Side chains against a loop of a bacterial periplasmic binding protein

A phenylalanine on a loop was the only aromatic residue at this site on a bacterial periplasmic binding protein domain-containing protein. Around it lay valines, prolines, glycines and a few polar side chains. A 64-residue minibinder faced this surface with two helices, and each round tried one edit on the working design, the best so far. The structures were computed, and every change in binding was a prediction, not a measurement.

Target: MALALVAAGTACNRESTSGTMVGYSTYTVANPFFAGMQKGLDAGSSEHGYSLVTTNANGEPNQQVSDIQNLLNRGAKYLLLSPSDGKALAPALEAAKAKNVPVIAIADSVDVDITSTVNLDNVAAGRLAADQIVQHLTKVNGSPRGNIVNLTGLTGTPSARDRDAGFTSEIGKYPDIKIVATQDGGYDTEKSNTAMNDILQANPKIDAVFGGNDAEAVGASAAIAAAGRFVPVGAPGHIFVVGIDGSKPGIENVRNGVQDASISQNPIKMAQKAIDLVAELEAGKQVPKNVVWPAQLITRDNIDSPEVEQYGIWSNDV

Starting binder: MSYPQAMLKYLKNAKKKFSKKEYFEVVRAFIEYIDENIASGRLSKKEVKEFKKVKKKLEKALKE

Here is the predicted structure of the unmutated complex.
Amino acid sequence: MALALVAAGTACNRESTSGTMVGYSTYTVANPFFAGMQKGLDAGSSEHGYSLVTTNANGEPNQQVSDIQNLLNRGAKYLLLSPSDGKALAPALEAAKAKNVPVIAIADSVDVDITSTVNLDNVAAGRLAADQIVQHLTKVNGSPRGNIVNLTGLTGTPSARDRDAGFTSEIGKYPDIKIVATQDGGYDTEKSNTAMNDILQANPKIDAVFGGNDAEAVGASAAIAAAGRFVPVGAPGHIFVVGIDGSKPGIENVRNGVQDASISQNPIKMAQKAIDLVAELEAGKQVPKNVVWPAQLITRDNIDSPEVEQYGIWSNDV
Amino acid sequence: MSYPQAMLKYLKNAKKKFSKKEYFEVVRAFIEYIDENIASGRLSKKEVKEFKKVKKKLEKALKE
């Protein structure tokens, strides 16, 4: 009689106190994009009853290897990953495979076999950024000609490789457009500001800048202003600036006419999609190997439109 | 450096590079830029004051 009451109480406590552990390993939290990522993961995990555990590698691939191993040792049933490098994480990902822990990469990819990837088509995004510059140069010069700067993303990431490939392939169609400088911006505002300051000193004629993401575009725009070279679009000497993410500083710069375009990828909805894939795997379903995440071009012309407000301007919700 | 102050720095550096017509195009573009940013409602009181101060200088330059 007394044993039955204790057993019933014990069973209720176990079920109410545990959820499936989902580990999230990110390489950084310094970029505002990852505040949106974390918000979407928190909301999706809460909705499904998952216990989300987040680690931050502070930009260091070796630290991210250790972080992933820690999550696995703590009992993660699923691993979500915003990778620092396409190849450097392979030992940690092999450990996940050995433990039968499915791996989903988000917002970048890896060059090894994993369960699924939710990611922007980064070649297409680079091509779209180039197309925006080409359209601008054609409008202001009467033909596609001018001097441009390529601030590439974080070396070692497939996103940086693929954005650069798409950008340079599209620019290469126009023999009168010259890339006068290429520098690794590291997906970092301060690094990109420093690089752009040096480029501006060395190059009196610059017509456009591609920042591999909005953190880089923001750094470049600040350097242009500090050098006394900022003028609004439509005036002689304007330097066209395009970035990627739709992050708050980038969107503010588009609204304020400081930056000309951003290619938004909505990390909140991207993160929720990744958690939905975890739920599908937990239900015994198969998931797509690759989920191509939609981009949305944002300019001053469309920034106040309902479509952009609904998807592209995710930073208002963070 | 604020963007209004960056505009004034640009005009000082670029005045010799542009024709008088092109220079006035830049001055008018800056005035329009200032008006759009003030109208947005996103600027602080301090930023609005700084933009208005620079706008007055630009308007005077157009009358010469």
């Amino acid at each position: 009689m007394a044993l039955a009451l204790v057993a019933a109480g014990t069973a209720c406590n176990r079920e109410s106190t545990s959820g499936t552990m989902v580990g999230y390993s990110t390489y950084t939290v310094a970029n505002p994009f990852f505040a949106g990522m974390q918000k979407g993961l928190d909301a999706g995990s809460s909705e499904h009853g998952y216990s989300l555990v987040t680690t931050n590698a502070n930009g260091e691939p070796n630290q991210q290897v250790s972080d992933i191993q820690n999550l696995l040792n703590r009992g993660a049933k699923y691993l979500l990953l915003s990778p620092s490098d396409g190849k450097a994480l392979a030992p940690a990902l092999e450990a996940a495979k050995a433990k039968n822990v499915p791996v989903i990469a988000i917002a970048d990819s890896v060059d090894v076999d994993i369960t699924s990837t939710v990611n922007l088509d980064n070649v297409a995004a680079g091509r779209l950024a180039a197309d925006q510059i080409v359209q601008h140069l054609t409008k202001v010069n009467g033909s596609p000609r001018g001097n441009i700067v390529n601030l590439t993303g974080l070396t070692g990431t497939p996103s940086a490789r693929d954005r650069d490939a798409g950008f340079t392939s599209e620019i290469g169609k126009y023999p009168d457009i010259k890339i006068v400088a290429t520098q690794d911006g590291g997906y970092d505002t301060e690094k990109s500001n420093t690089a752009m300051n040096d480029i501006l000193q060395a190059n009196p004629k610059i017509d456009a800048v591609f920042g591999g993401n909005d953190a880089e575009a923001v750094g470049a725009s600040a350097a242009i202003a500090a050098a006394g070279r900022f003028v609004p679009v439509g005036a002689p000497g304007h330097i066209f600036v395009v970035g990627i993410d739709g992050s708050k500083p980038g969107i503010e710069n588009v609204r304020n006419g400081v930056q000309d375009a951003s290619i938004s990828q909505n990390p909140i909805k991207m993160a929720q999609k990744a958690i939905d894939l975890v739920a599908e795997l937990e239900a015994g379903k198969q998931v797509p190997k690759n989920v191509v995440w939609p981009a949305q071009l944002i300019t001053r012309d469309n920034i106040d439109s309902p479509e952009v407000e609904q998807y592209g301007i995710w930073s208002n919700d963070v | 450096m604020s963007y209004p102050q960056a505009m004034l720095k640009y005009l000082k550096n670029a005045k010799k590079k542009f024709s008088k017509k092109e220079y006035f195009e830049v001055v008018r573009a800056f005035i329009e830029y200032i008006d759009e940013n003030i109208a947005s409602g996103r600027l602080s009181k301090k930023e609005v004051k700084e933009f208005k101060k620079v706008k007055k200088k630009l308007e005077k330059a157009l009358k010469e």

At the start, the binder's first helix laid Y3, A6, K9 and Y10 against the target. Its second helix set V26, F30 and Y33 along the target loop that includes F230 to P236, while binder residues E36, N37 and R42 met a polar patch formed by target R255, N256 and R300.

Round one made R42E in a binder loop and ranked about the same. The arginine had hydrogen-bonded to target N256 and the backbone of R255, despite sharing R255's positive charge. Glutamate traded those bonds for a salt bridge with R255, and the gain and loss may have cancelled. R42 stayed.

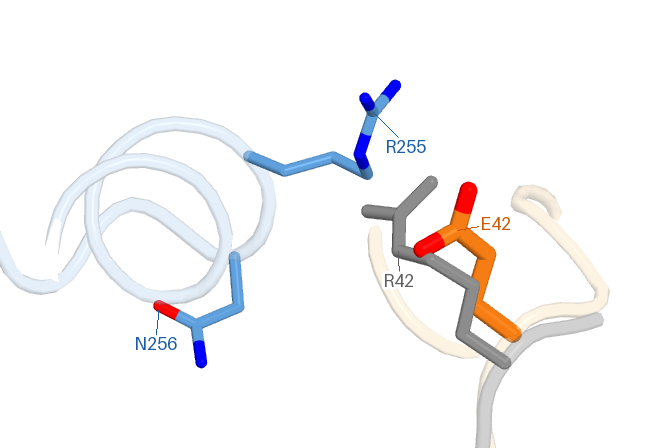
R42E beside target R255 and N256, with the old side chain in gray, the new one in orange and target residues in blue. Throughout, dashed lines are the polar contacts of just the one model drawn; the discussion ignores those that don't recur across predictions.

Round two, Y3L in the first helix, was predicted to bind more tightly. Tyrosine had rested on target A225, F230 and V258 and hydrogen-bonded to the backbone of S221. Leucine kept only F230 and V258. Elsewhere, binder M1 reached target A226, while binder Y10 lost its hydrogen bond to the target backbone. A compact, oily side chain may have suited this hydrophobic spot well enough to outweigh the lost bonds. Y3L entered the working design.

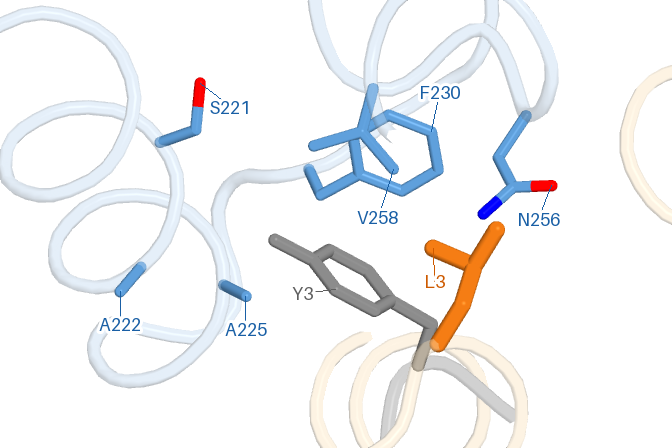
Y3L among target S221, A225, F230 and V258.

In round three, V26W in the second helix ranked far lower. Valine had sat against target V231, but the tryptophan variant could not be placed reliably, so there were no new contacts to read. The large double ring was possibly too much for a space so close to the loop. Valine remained.

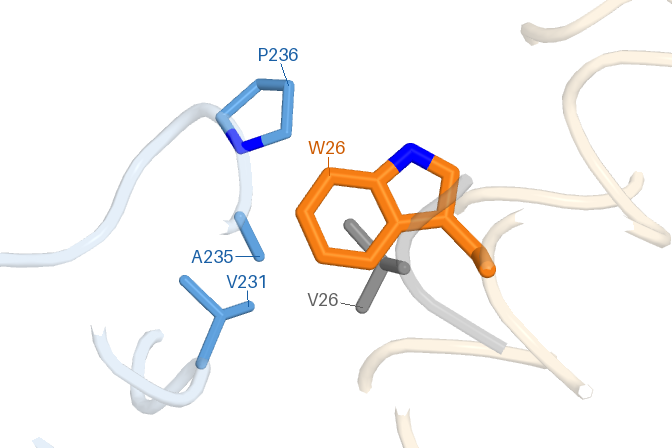
V26W near target V231, A235 and P236.

R42M, in round four, came out behind in the prediction. In the working design's model, R42 now formed a salt bridge with target D304 while lying near the positive R255 and R300. Methionine cannot form such a bridge, but its variant gave no dependable model of the complex, leaving the cause uncertain. The edit was dropped.

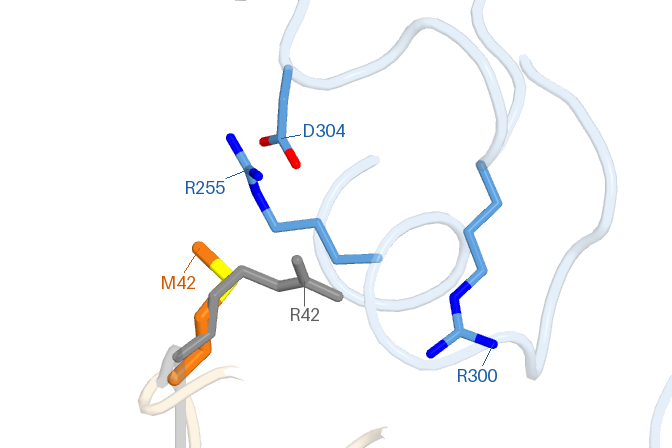
R42M with target R255, R300 and D304.

Round five made Y33L in the second helix, and predicted binding was much stronger. Tyrosine had touched target P232 and N256, hydrogen-bonding to the latter's backbone. Leucine settled against F230 and P232 instead. Its neighbours gained too: binder E36 regained a salt bridge with target R300, binder N37 again bonded to the backbone of N256, and binder L3 touched N256. The smaller side chain probably let the helix seat better. Y33L was carried forward.

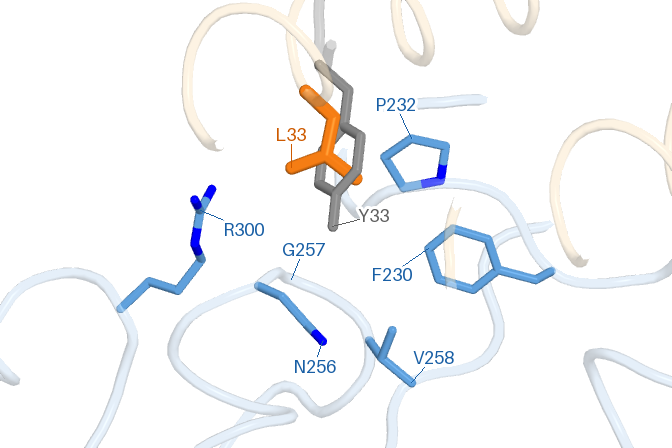
Y33L among target F230, P232, N256 and R300.

With Y10G in the first helix, round six ranked higher. Tyrosine had leaned on target V231, whereas glycine only grazed G228 and F230. That alone does not explain a gain, especially as glycine tends to destabilize helices. However, binder N13, one turn along, now lay against target G228 and hydrogen-bonded to its backbone, so removing the ring may have let the helix approach the loop. The working design took on Y10G.

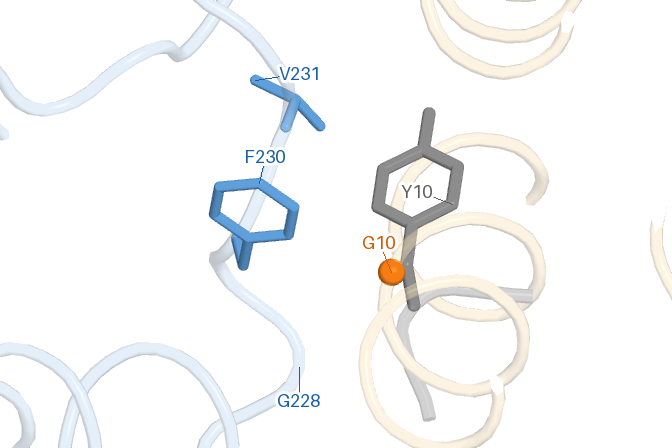
Y10G facing target G228, F230 and V231.

Round seven restored the starting tyrosine with L3Y, and the variant was predicted to bind more weakly. Like leucine, tyrosine touched target F230, N256 and V258, and it added a hydrogen bond to the N256 backbone. But binder L33 lost contact with F230, and binder N37 no longer nestled against N256. The ring seemed to make room for itself at its neighbours' expense. L3 was kept.

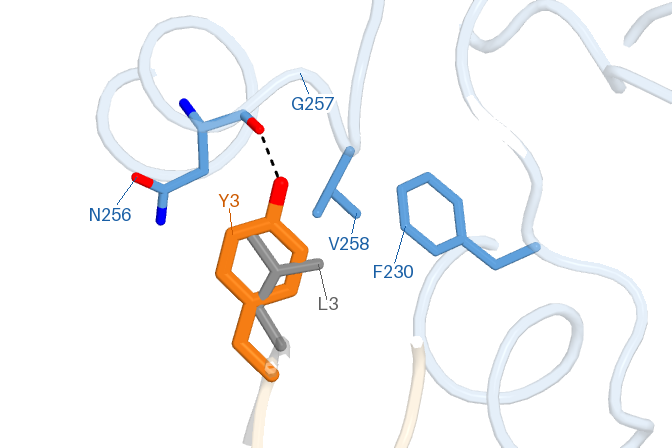
L3Y beside target F230, N256 and V258.

A29E, on the second helix in round eight, left predicted binding about level. Alanine had touched target P232, and glutamate extended that contact to G234 and A235. None of these offers a positive charge to pair with, which may be why the longer reach earned nothing. Alanine stayed.

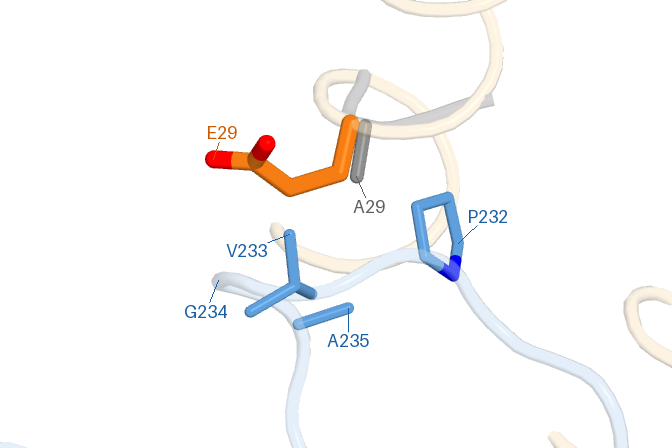
A29E along target P232, G234 and A235.

Round nine tried R42E on the updated working design, and it ranked about the same. Arginine had lain against target R255, like charge beside like charge, while glutamate held no lasting contact with the target. Relief from repulsion may have offset the lost contact. The edit was not kept.

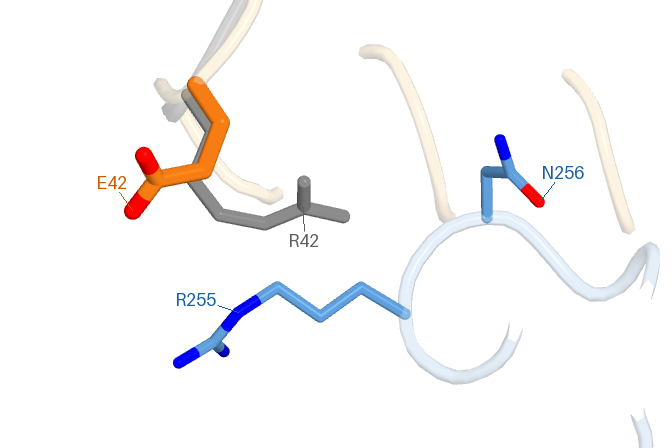
R42E next to target R255 and N256.

In round ten, V26Y came out far behind in the prediction. Tyrosine kept valine's contact with target V231 and added A235, so the contacts alone did not explain the drop. Together with the tryptophan result, it suggested that a bulky ring here kept the binder from seating properly on the loop. V26 remained.

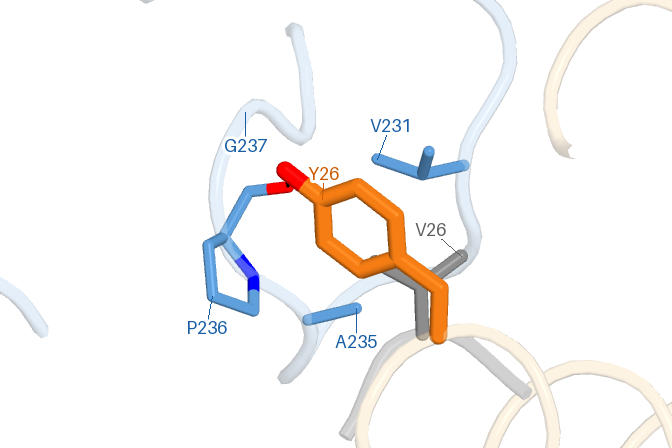
V26Y against target V231, A235 and P236.

Round eleven's edit, N13T in the first helix, made no real difference to the ranking. Threonine did what asparagine had done, resting on target G228 and hydrogen-bonding to its backbone. Either small polar side chain appeared able to fill the role, and the working design kept N13.

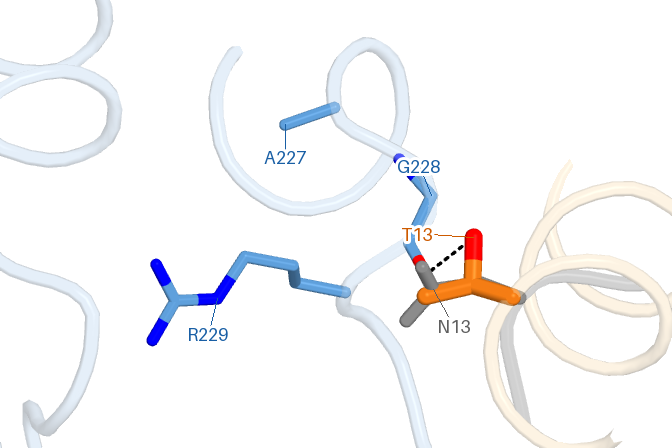
N13T near target A227, G228 and R229.

R42K came out about even in the prediction in round twelve. Lysine reproduced arginine's arrangement, touching target R255 with a positive charge close to it. With charge and contact both conserved, there was little to separate them, and arginine stayed.

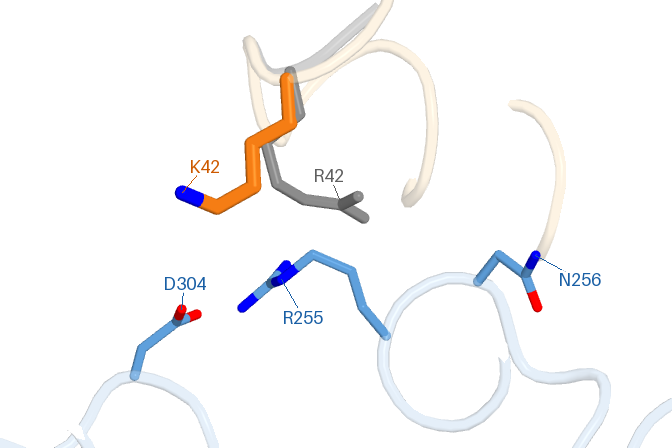
R42K with target R255, N256 and D304.

Round thirteen made K9S in the first helix, and predicted binding was essentially unchanged. Lysine had stretched over target A226 and G228 and hydrogen-bonded to the A226 backbone, whereas serine only brushed A225 and G228. That bond was perhaps worth little, since water competes well for a flexible lysine's tip. K9 was retained.

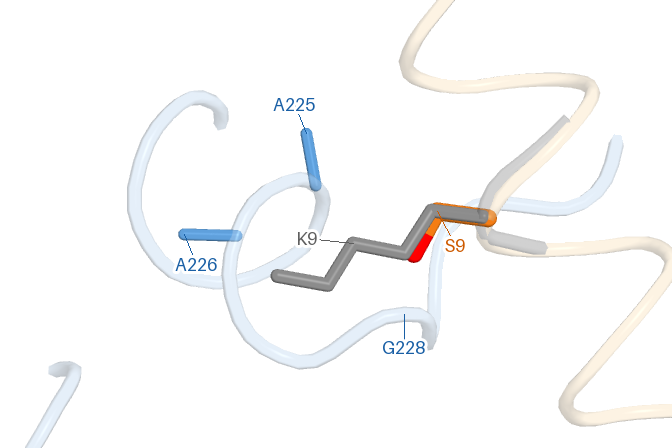
K9S beside target A225, A226 and G228.

In round fourteen, N37L on the second helix ranked on a par with the working design. Leucine still touched target N256 but could not make asparagine's hydrogen bond to its backbone. Binder L3 and L33 also lost contact with target V258 and F230, respectively. The contacts did not show why these losses were tolerated. N37 stayed.

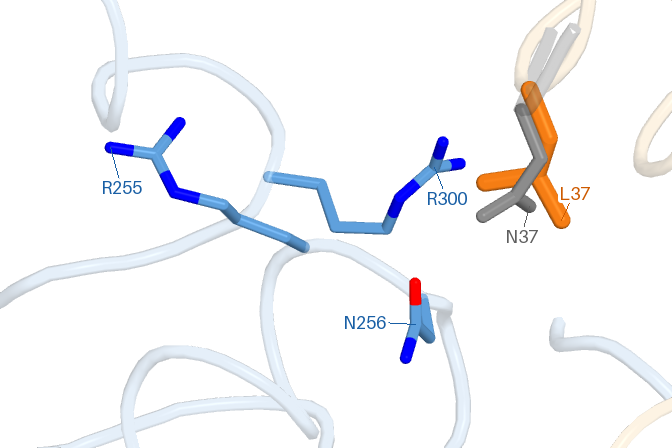
N37L among target R255, N256 and R300.

K17R, on the first helix in round fifteen, left the ranking much as it was. Lysine had made no consistent contact with the target. Arginine came near the like-charged target R229, while binder V26 gained contact with target P236. Neither change seemed to matter much, and the edit was set aside.

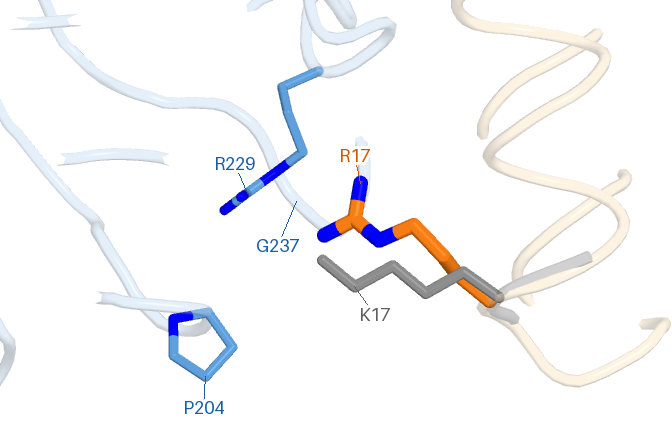
K17R near target P204, R229 and G237.

The best design overall was the one from round six, carrying Y3L, Y10G and Y33L. It ranked far higher than the start, and its interface was predicted with confidence.

Final binder: MSLPQAMLKGLKNAKKKFSKKEYFEVVRAFIELIDENIASGRLSKKEVKEFKKVKKKLEKALKE

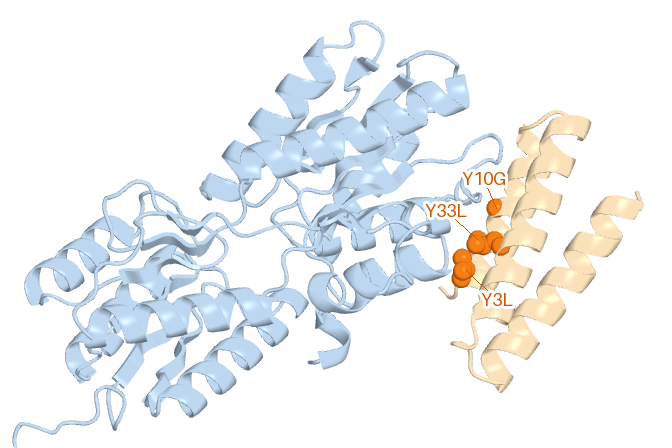
The whole final complex, with the target in pale blue, the binder in pale orange and the side chains that differ from the start as orange spheres.

The predictions favored compact hydrophobic side chains around target F230, V231, P232 and V258: leucine over tyrosine at binder positions 3 and 33, and valine at 26. Binder F30 lay across the same loop, though it was never varied. At position 10, glycine ranked above tyrosine, with asparagine or threonine at 13 then reaching the backbone of target G228. Binder E36, also unvaried, paired with target R300.

Binder positions 9, 17, 29 and 37 each tolerated the one alternative tried, and position 42 accepted either charge, though methionine ranked lower. What the predictions argued against most was a large ring at 26, and they also disfavored tyrosine at 3, 10 or 33, even where it supplied a hydrogen bond.